Student: The target is an EAL domain-containing protein from Geobacillus: MSLNVYPSTILHHEFKPFLKRVVERFPYIENRIVFELNETKEEEGIWKDGELKAAIELMRGYGFYIAIDDVGKGASTLQKIIELQPDYVKLDRYFAQGLAANEEKQKMVSLLASYCGRKMVLVLEGIEEEVDLAQAKLLRVPAAQGYLLGKPGKLT

The starting minibinder is: MDKQERKNKAFVAAHPDDGIALFEDDDPEMLAKDKYYAKLGENETPEEKKQGKAWVREVFEKQKKKYPELYKQ

The two are predicted to dock like this:
């Protein structure tokens, strides 16, 4: 299960009690939930707060995974990756569109894949063409998501 | 189990309504196909596009064989 959250959601005083109730009620939930952290312009600076990092570490202590979504939008995105060290880095569809024909996108995706290495899973979103999927594989991207890939049961 | 493999599986399991391709295959035959399709780019013919769709299915069939637990209902 994946859940979209904002930094303000995680820092809300009711969030920690909520997590505690979830873990107590559903003991099988460990390693089955990915919290997808989104950023709005109003919350752009909040990720620099040590409270957010501490809250994320608590969530990992419960066995939850953290993803940073919409990577590649805004300058603070790279700093967020460095500071939070998420489990997943979801790269914006801008980088997937025309990837096979765009050397500059290929260079950036390759750098991010190398940086993530085996510590963070780079996920390339918005794959719509098989040629771009092939290019992502050659760049050592570990995971891709998009309309071309559809639902697992629909690829008959 | 490898930490990345565990995270890859968890991501697929967390997104049951999405098609997610995992790329861990070092198979030389698949690498050759990856290079072939990446080079086509904008010059793909209708027949090459049909073959490309079959190649995408092959990627998923290998994934299903490697991680059968992700596709059980």
């Amino acid at each position: 299960m994946s859940l979209n959250v904002y930094p303000s959601t995680i820092l809300h005083h009711e969030f920690k009690p909520f997590l505690k109730r979830v873990v107590e009620r559903f003991p099988y939930i460990e390693n089955r939930i990915v919290f997808e952290l989104n950023e709005t312009k109003e919350e752009e600076g909040i990720w620099k707060d040590g409270e957010l990092k501490a809250a994320i570490e608590l969530m990992r202590g419960y066995g939850f995974y953290i993803a940073i979504d919409d990577v590649g939008k805004g300058a603070s995105t790279l700093q967020k990756i460095i500071e939070l060290q998420p489990d997943y880095v979801k790269l914006d569809r801008y980088f997937a569109q025309g990837l096979a024909a765009n050397e500059e996108k290929q260079k950036m995706v390759s750098l991010l894949a190398s940086y993530c290495g085996r510590k963070m899973v780079l996920v390339l979103e918005g794959i719509e063409e098989e040629v771009d999927l092939a290019q992502a594989k050659l760049l050592r991207v570990p995971a891709a998501q998009g309309y071309l890939l559809g639902k697992p049961g629909k690829l008959t | 189990m490898d930490k990345q493999e565990r995270k890859n599986k968890a991501f697929v399991a967390a997104h049951p309504d999405d098609g997610i391709a995992l790329f861990e295959d070092d198979d030389p035959e698949m690498l050759a196909k990856d290079k072939y399709y990446a080079k086509l780019g904008e010059n793909e013919t209708p027949e090459e596009k049909k073959q490309g769709k079959a190649w995408v299915r092959e990627v998923f069939e290998k994934q299903k064989k490697k991680y059968p637990e992700l596709y059980k209902q």

Tutor: All structures and binding effects here are computed, not measured, and may be mistaken.

Student: What does G to Y at position 41 of the binder do? That loop glycine only grazes target V131.

Tutor: It gives a large predicted loss, with no reliable binding pose. The loop may need glycine's small size or backbone freedom.

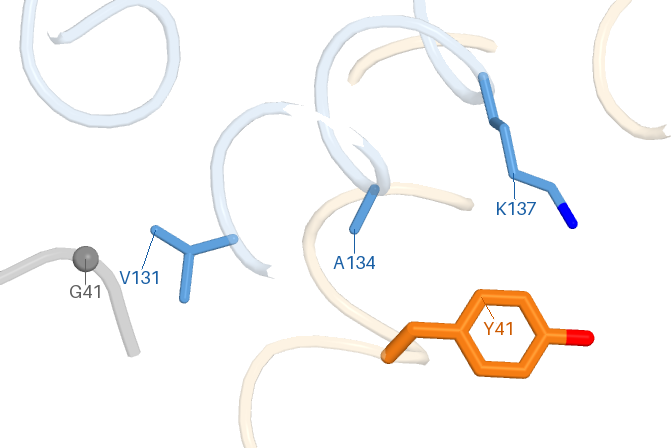
G to Y at position 41, overlaid on the earlier pose near V131, A134 and K137, with the old side chain gray, the new orange and target residues blue. Only one of the repeated predictions is pictured each time, with dashes for its possible hydrogen bonds; the description keeps to bonds found in a majority of the models.

Student: What about A to Q at position 10 with F to T at position 23? A10, in helix 1, touches target Y65. Loop residue F23 nestles among target L133, A136, K137, V141, P142 and A144.

Tutor: That variant is far inferior by the score and finds no convincing placement. Crowding at position 10 or lost packing at 23 could be responsible.

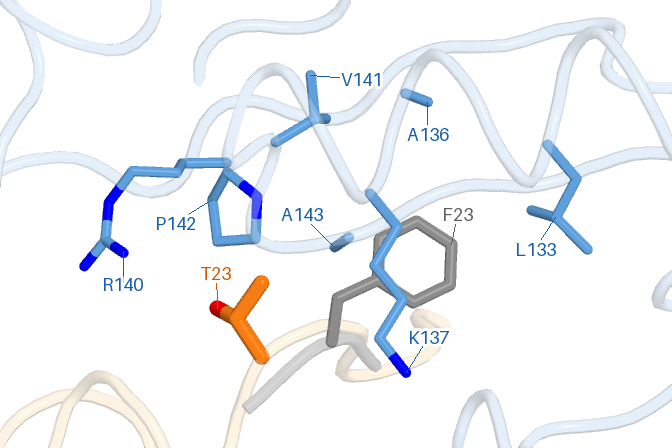
F to T at position 23, with target L133, A136, K137 and P142.

Student: Consider K to R at position 35 and E to R at position 48. K35, in helix 2, leans on target L138, and E48, in helix 3, skims target E130.

Tutor: The score is about level, so the starting design stays the current lead. R35 still meets L138, while R48 finds no lasting partner, which may be why reversing the charge brings nothing.

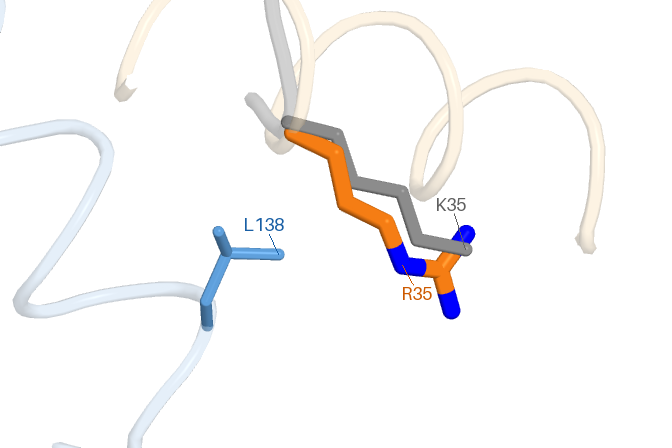
K to R at position 35, beside target L138.

Student: And D to S at position 2 with F to Y at position 11? Loop residue D2 forms a salt bridge with target R118, and F11, in helix 1, lies against target Y88, K90 and V123.

Tutor: The predicted loss is large, and the pose becomes uncertain. Serine cannot make that salt bridge, but this pair cannot tell us which mutation matters.

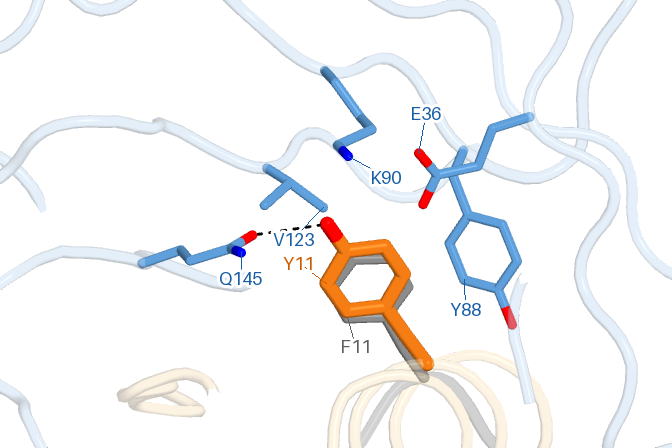
F to Y at position 11, with target Y88, K90, V123 and Q145.

Student: Take A to S at position 10 and D to N at position 18. A10 touches target Y65, and loop residue D18 hydrogen-bonds to target Q145.

Tutor: Together they are far inferior by the score, without a dependable pose. Either a more polar position 10 or an uncharged position 18 might be the cause.

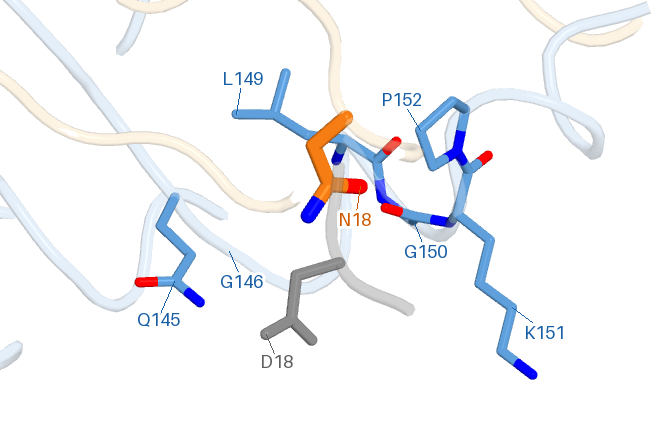
D to N at position 18, overlaid on the earlier pose near target Q145, G146 and K151.

Student: How about D to E at position 2, the partner of target R118, plus G to N at position 41, beside target V131?

Tutor: Another large predicted loss follows, with no settled placement. Glutamate keeps the charge, and replacing G41 alone already hurt, so the glycine is my suspect, though both may contribute.

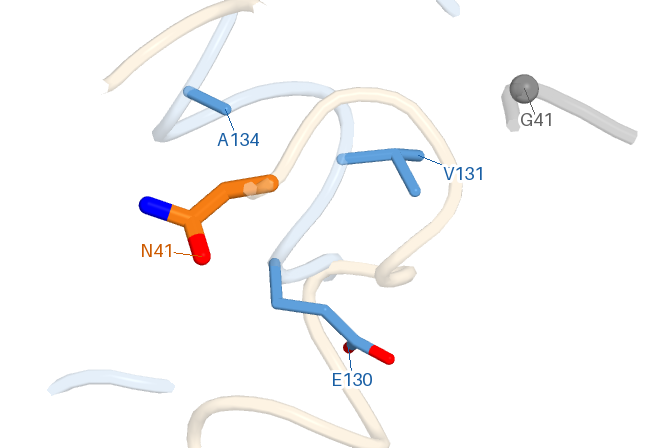
G to N at position 41, overlaid on the earlier pose near target E130, V131 and A134.

Student: What of K to R at position 49? This helix 3 lysine makes salt bridges with target E129 and E130.

Tutor: It is far inferior by the score, and no trustworthy complex emerges. The charge is unchanged, so arginine's broader tip may fit poorly.

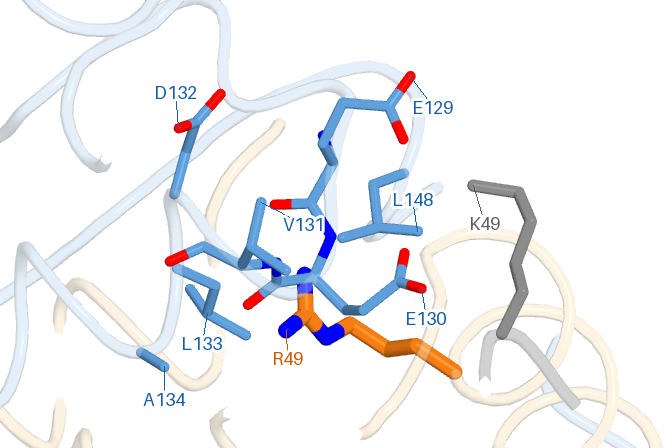
K to R at position 49, overlaid on the earlier pose near target E129 and E130.

Student: And D to E at position 17, a loop residue that brushes target K151?

Tutor: The result is a large predicted loss with an unresolved pose. So faint a contact doesn't explain it; perhaps aspartate helps shape the loop.

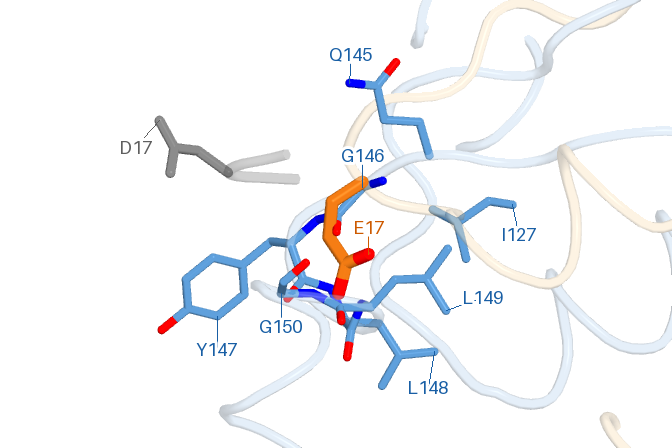
D to E at position 17, overlaid on the earlier pose near target Q145, G146 and Y147.

Student: Next comes D to S at position 18, which bonds to target Q145, with G to Y at position 52, which sits in helix 3 and just reaches target E130.

Tutor: This variant is far inferior by the score and has no credible pose. Serine may miss Q145, or tyrosine may crowd the target's helix.

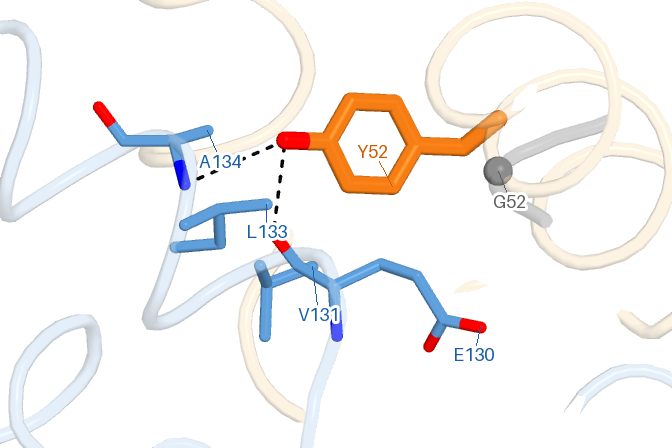
G to Y at position 52, with target E130, V131, L133 and A134.

Student: What about E to D at position 24 and E to N at position 42? Both are in loops; E24 has no persistent target partner, and E42 grazes target A101.

Tutor: They give a predicted gain and become part of the current lead. Their own contacts hardly change, but binder A38, E44 and V56 newly meet target L138, V131 and E130, respectively, while F23 loses target V141. The benefit may be indirect, through better seating along that target helix.

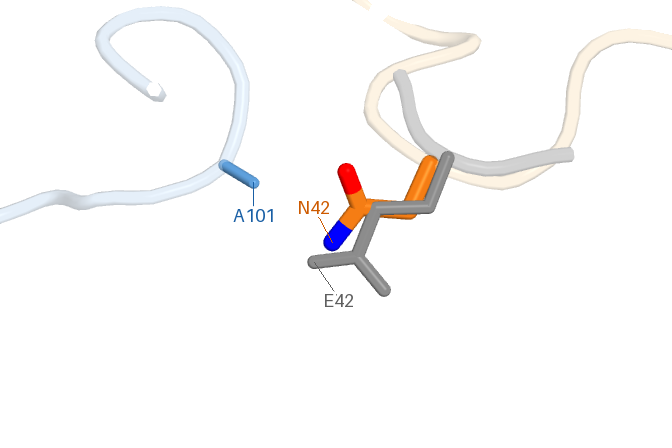
E to N at position 42, beside target A101.

Student: On that lead, what does F to Y at position 11 do alone? F11 still rests against target Y88, K90 and V123.

Tutor: It is superior by the score and joins the current lead. The ring keeps its packing and adds hydrogen bonds to target K90 and Q145, so the hydroxyl probably suits this pocket's polar rim. Its earlier loss may reflect the accompanying mutation at position 2, or the different background.

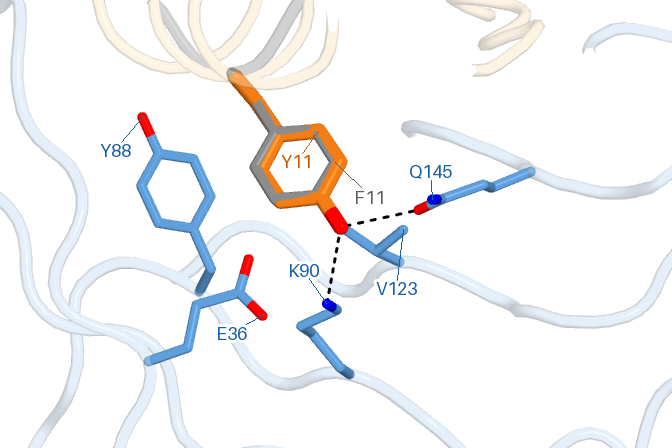
F to Y at position 11, with target E36, Y88, K90, V123 and Q145.

Student: Now K to L at position 7 and W to Y at position 55. K7, in helix 1, lies across target Y65, D87, Y88 and V121, with a salt bridge to D87 and a hydrogen bond to the K119 backbone. W55, in helix 3, covers target E130, L133 and A134.

Tutor: A predicted gain makes this the current lead. L7 keeps the packing and gives up those two bonds, but binder K3 takes over at K119. Y55 touches only A134. Leucine plausibly suits the largely hydrophobic patch, although neither mutation can be credited separately.

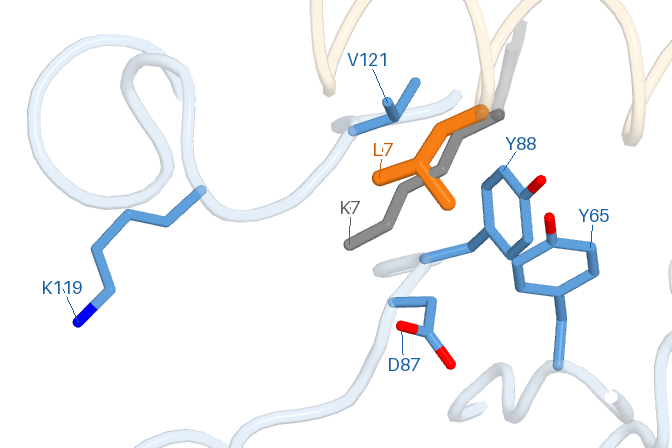
K to L at position 7, with target Y65, D87, Y88, K119 and V121.

Student: What about N to W at position 42, where the asparagine lightly touches target A101?

Tutor: That is inferior by the score. W42 makes fuller contact with A101, but binder E44 loses its packing against target E130. The bulky ring may disturb the loop.

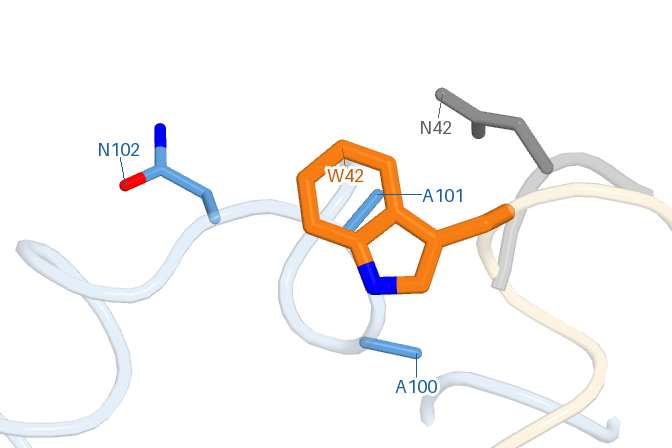
N to W at position 42, with target A100, A101 and N102.

Student: And A to N at position 13 with F to N at position 23? A13, in helix 1, skims target M1, while F23 fills the patch around target L133 and V141 and bonds to P142 through its backbone.

Tutor: The prediction is essentially unchanged, and the lead stays. N13 only grazes target M1 and R32. N23 loses the packing but keeps the backbone bond, and binder Q4 and N8 now reach P142, perhaps compensating. The ring therefore seems dispensable in this setting.

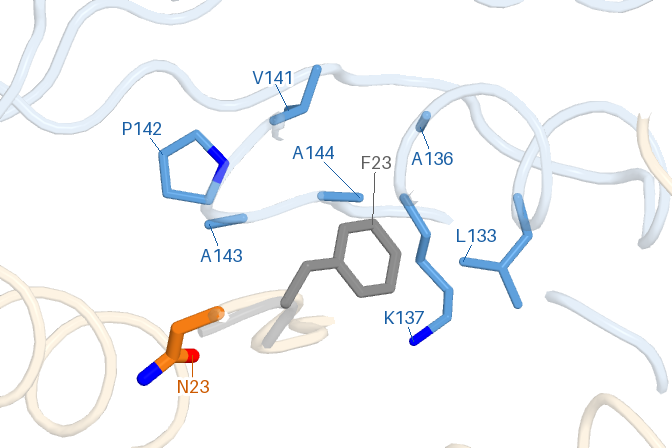
F to N at position 23, with target L133, K137, V141 and P142.

Student: Consider D to L at position 34 and F to M at position 60. D34, in helix 2, touches target L138 and forms a salt bridge with K137. F60, in helix 3, rests on target L149.

Tutor: They produce a large predicted loss. L34 trades the salt bridge for contact with target A134, M60 still meets L149, and binder A14 and H15 lose hydrogen bonds to target M1 and S2. The missing charge or the missing ring could be to blame.

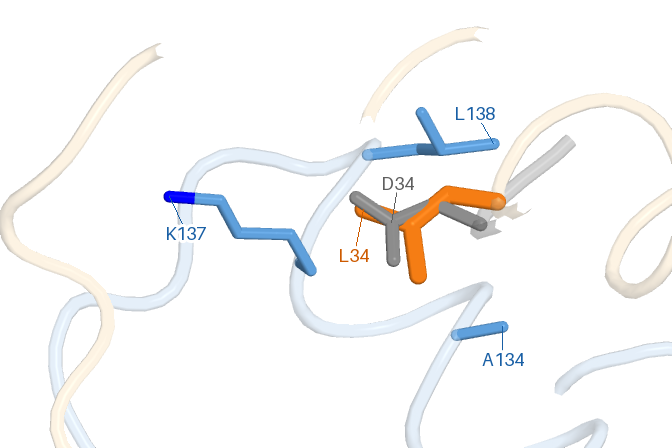
D to L at position 34, with target A134, K137 and L138.

Student: What of L to F at position 7 with D to E at position 17? L7 sits against target Y65, D87, Y88 and V121, and D17 now touches target P152.

Tutor: The variant is inferior by the score, although E17 gains a salt bridge with target K151. F7 loses D87, and binder K3 loses its bond to target K119. The ring may be too bulky, but E17 also hurt on its own earlier.

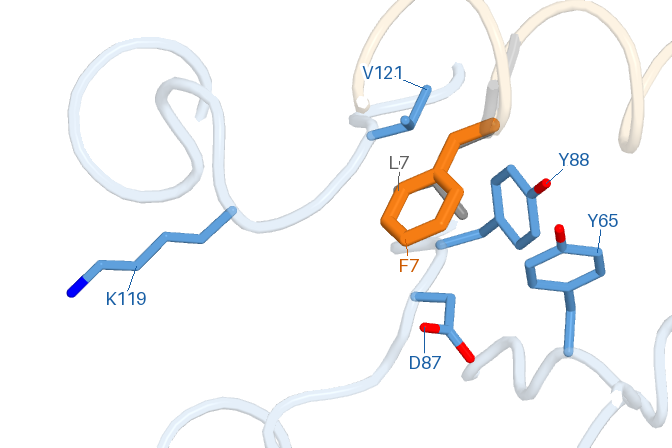
L to F at position 7, with target Y65, D87, Y88, K119 and V121.

Student: How about D to V at position 34, the partner of target K137 and L138, with Q to G at position 73, the free end of the binder?

Tutor: There is no clear predicted change, so neither is kept. V34 adds target A134 and drops the salt bridge, while G73 stays clear of the target. That bridge looks optional, which points to M60 or leucine's shape in the earlier loss.

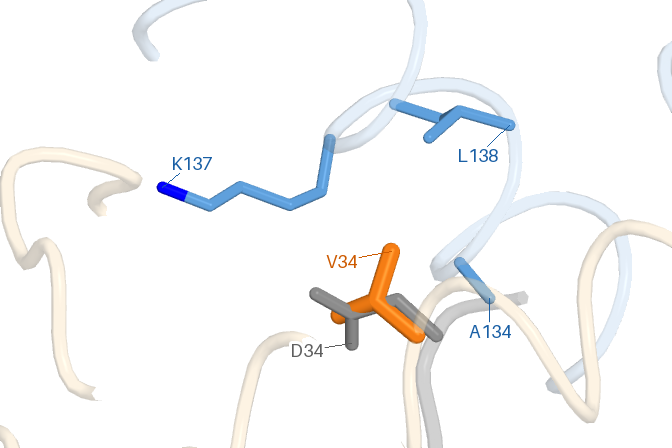
D to V at position 34, with target A134, K137 and L138.

Student: And Y to F at position 11 with H to F at position 15? Y11 hydrogen-bonds to target K90 and Q145, and loop residue H15 to target S2 and E36.

Tutor: By the score it is a tie, and the lead stands. Those bonds vanish, but F11 adds packing with target A143, A144 and Q145, and F15 lies against target S2, V34 and E36. Nonpolar contact may offset the lost bonds.

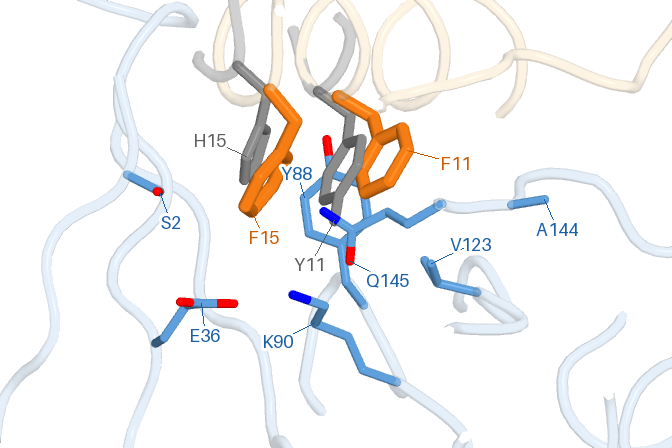
Y to F at position 11 and H to F at position 15, with target S2, E36, K90 and Q145.

Student: What about Y to K at position 11 and F to K at position 23? These rings sit by target Y88 and K90, and by target L133 and K137, respectively.

Tutor: The predicted loss is large, leaving no reliable pose. Both mutations put positive charge near target lysines in partly hydrophobic sites, so either could be unfavorable.

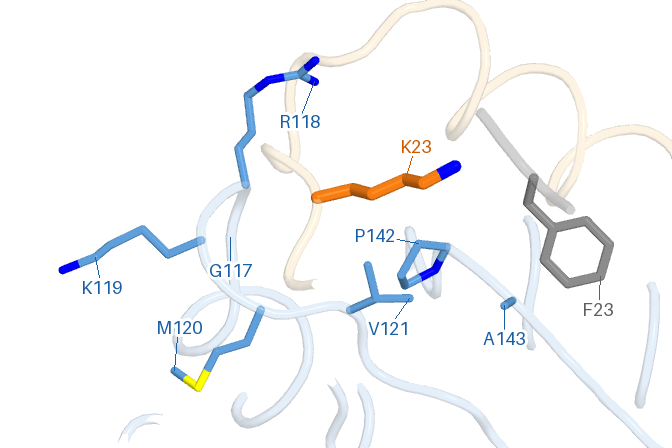
F to K at position 23, overlaid on the earlier pose near target R118, K119 and P142.

Student: Which design is best overall?

Tutor: The current lead, with L7, Y11, D24, N42 and Y55, is far superior to the start by the score, and its interface is predicted with confidence. Its sequence is: MDKQERLNKAYVAAHPDDGIALFDDDDPEMLAKDKYYAKLGNNETPEEKKQGKAYVREVFEKQKKKYPELYKQ

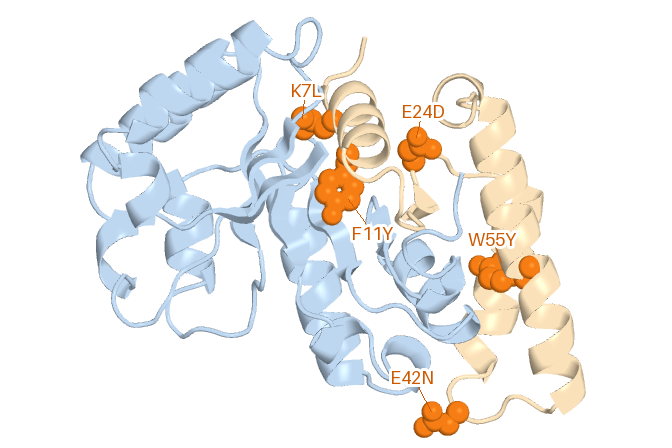
The whole final complex, with the target pale blue, the binder pale orange and side chains that differ from the start as orange spheres.

Student: So what does this target want from a binder?

Tutor: The predictions favor a medium-sized hydrophobic residue at binder position 7, against target Y65, Y88 and V121, and an aromatic at 11. Tyrosine there, reaching target K90 and Q145, is the only gain traced to a single mutation. The modelled interface also rests on backbone bonds from binder A21 and F23 to target A144 and P142, and on binder V56 and F60 against target L133, L148 and L149.

They favor keeping binder K49 beside target E129 and E130, along with G41 and the short D17. Paired mutations give weaker support for keeping D2 near target R118, D18 near target Q145, and small residues at 10 and 52. Positions 15, 23 and 34 tolerate some replacements. The predictions argue against bulky rings at 41 and 42, lysines at 11 and 23 together, and assuming that a same-charge swap is harmless.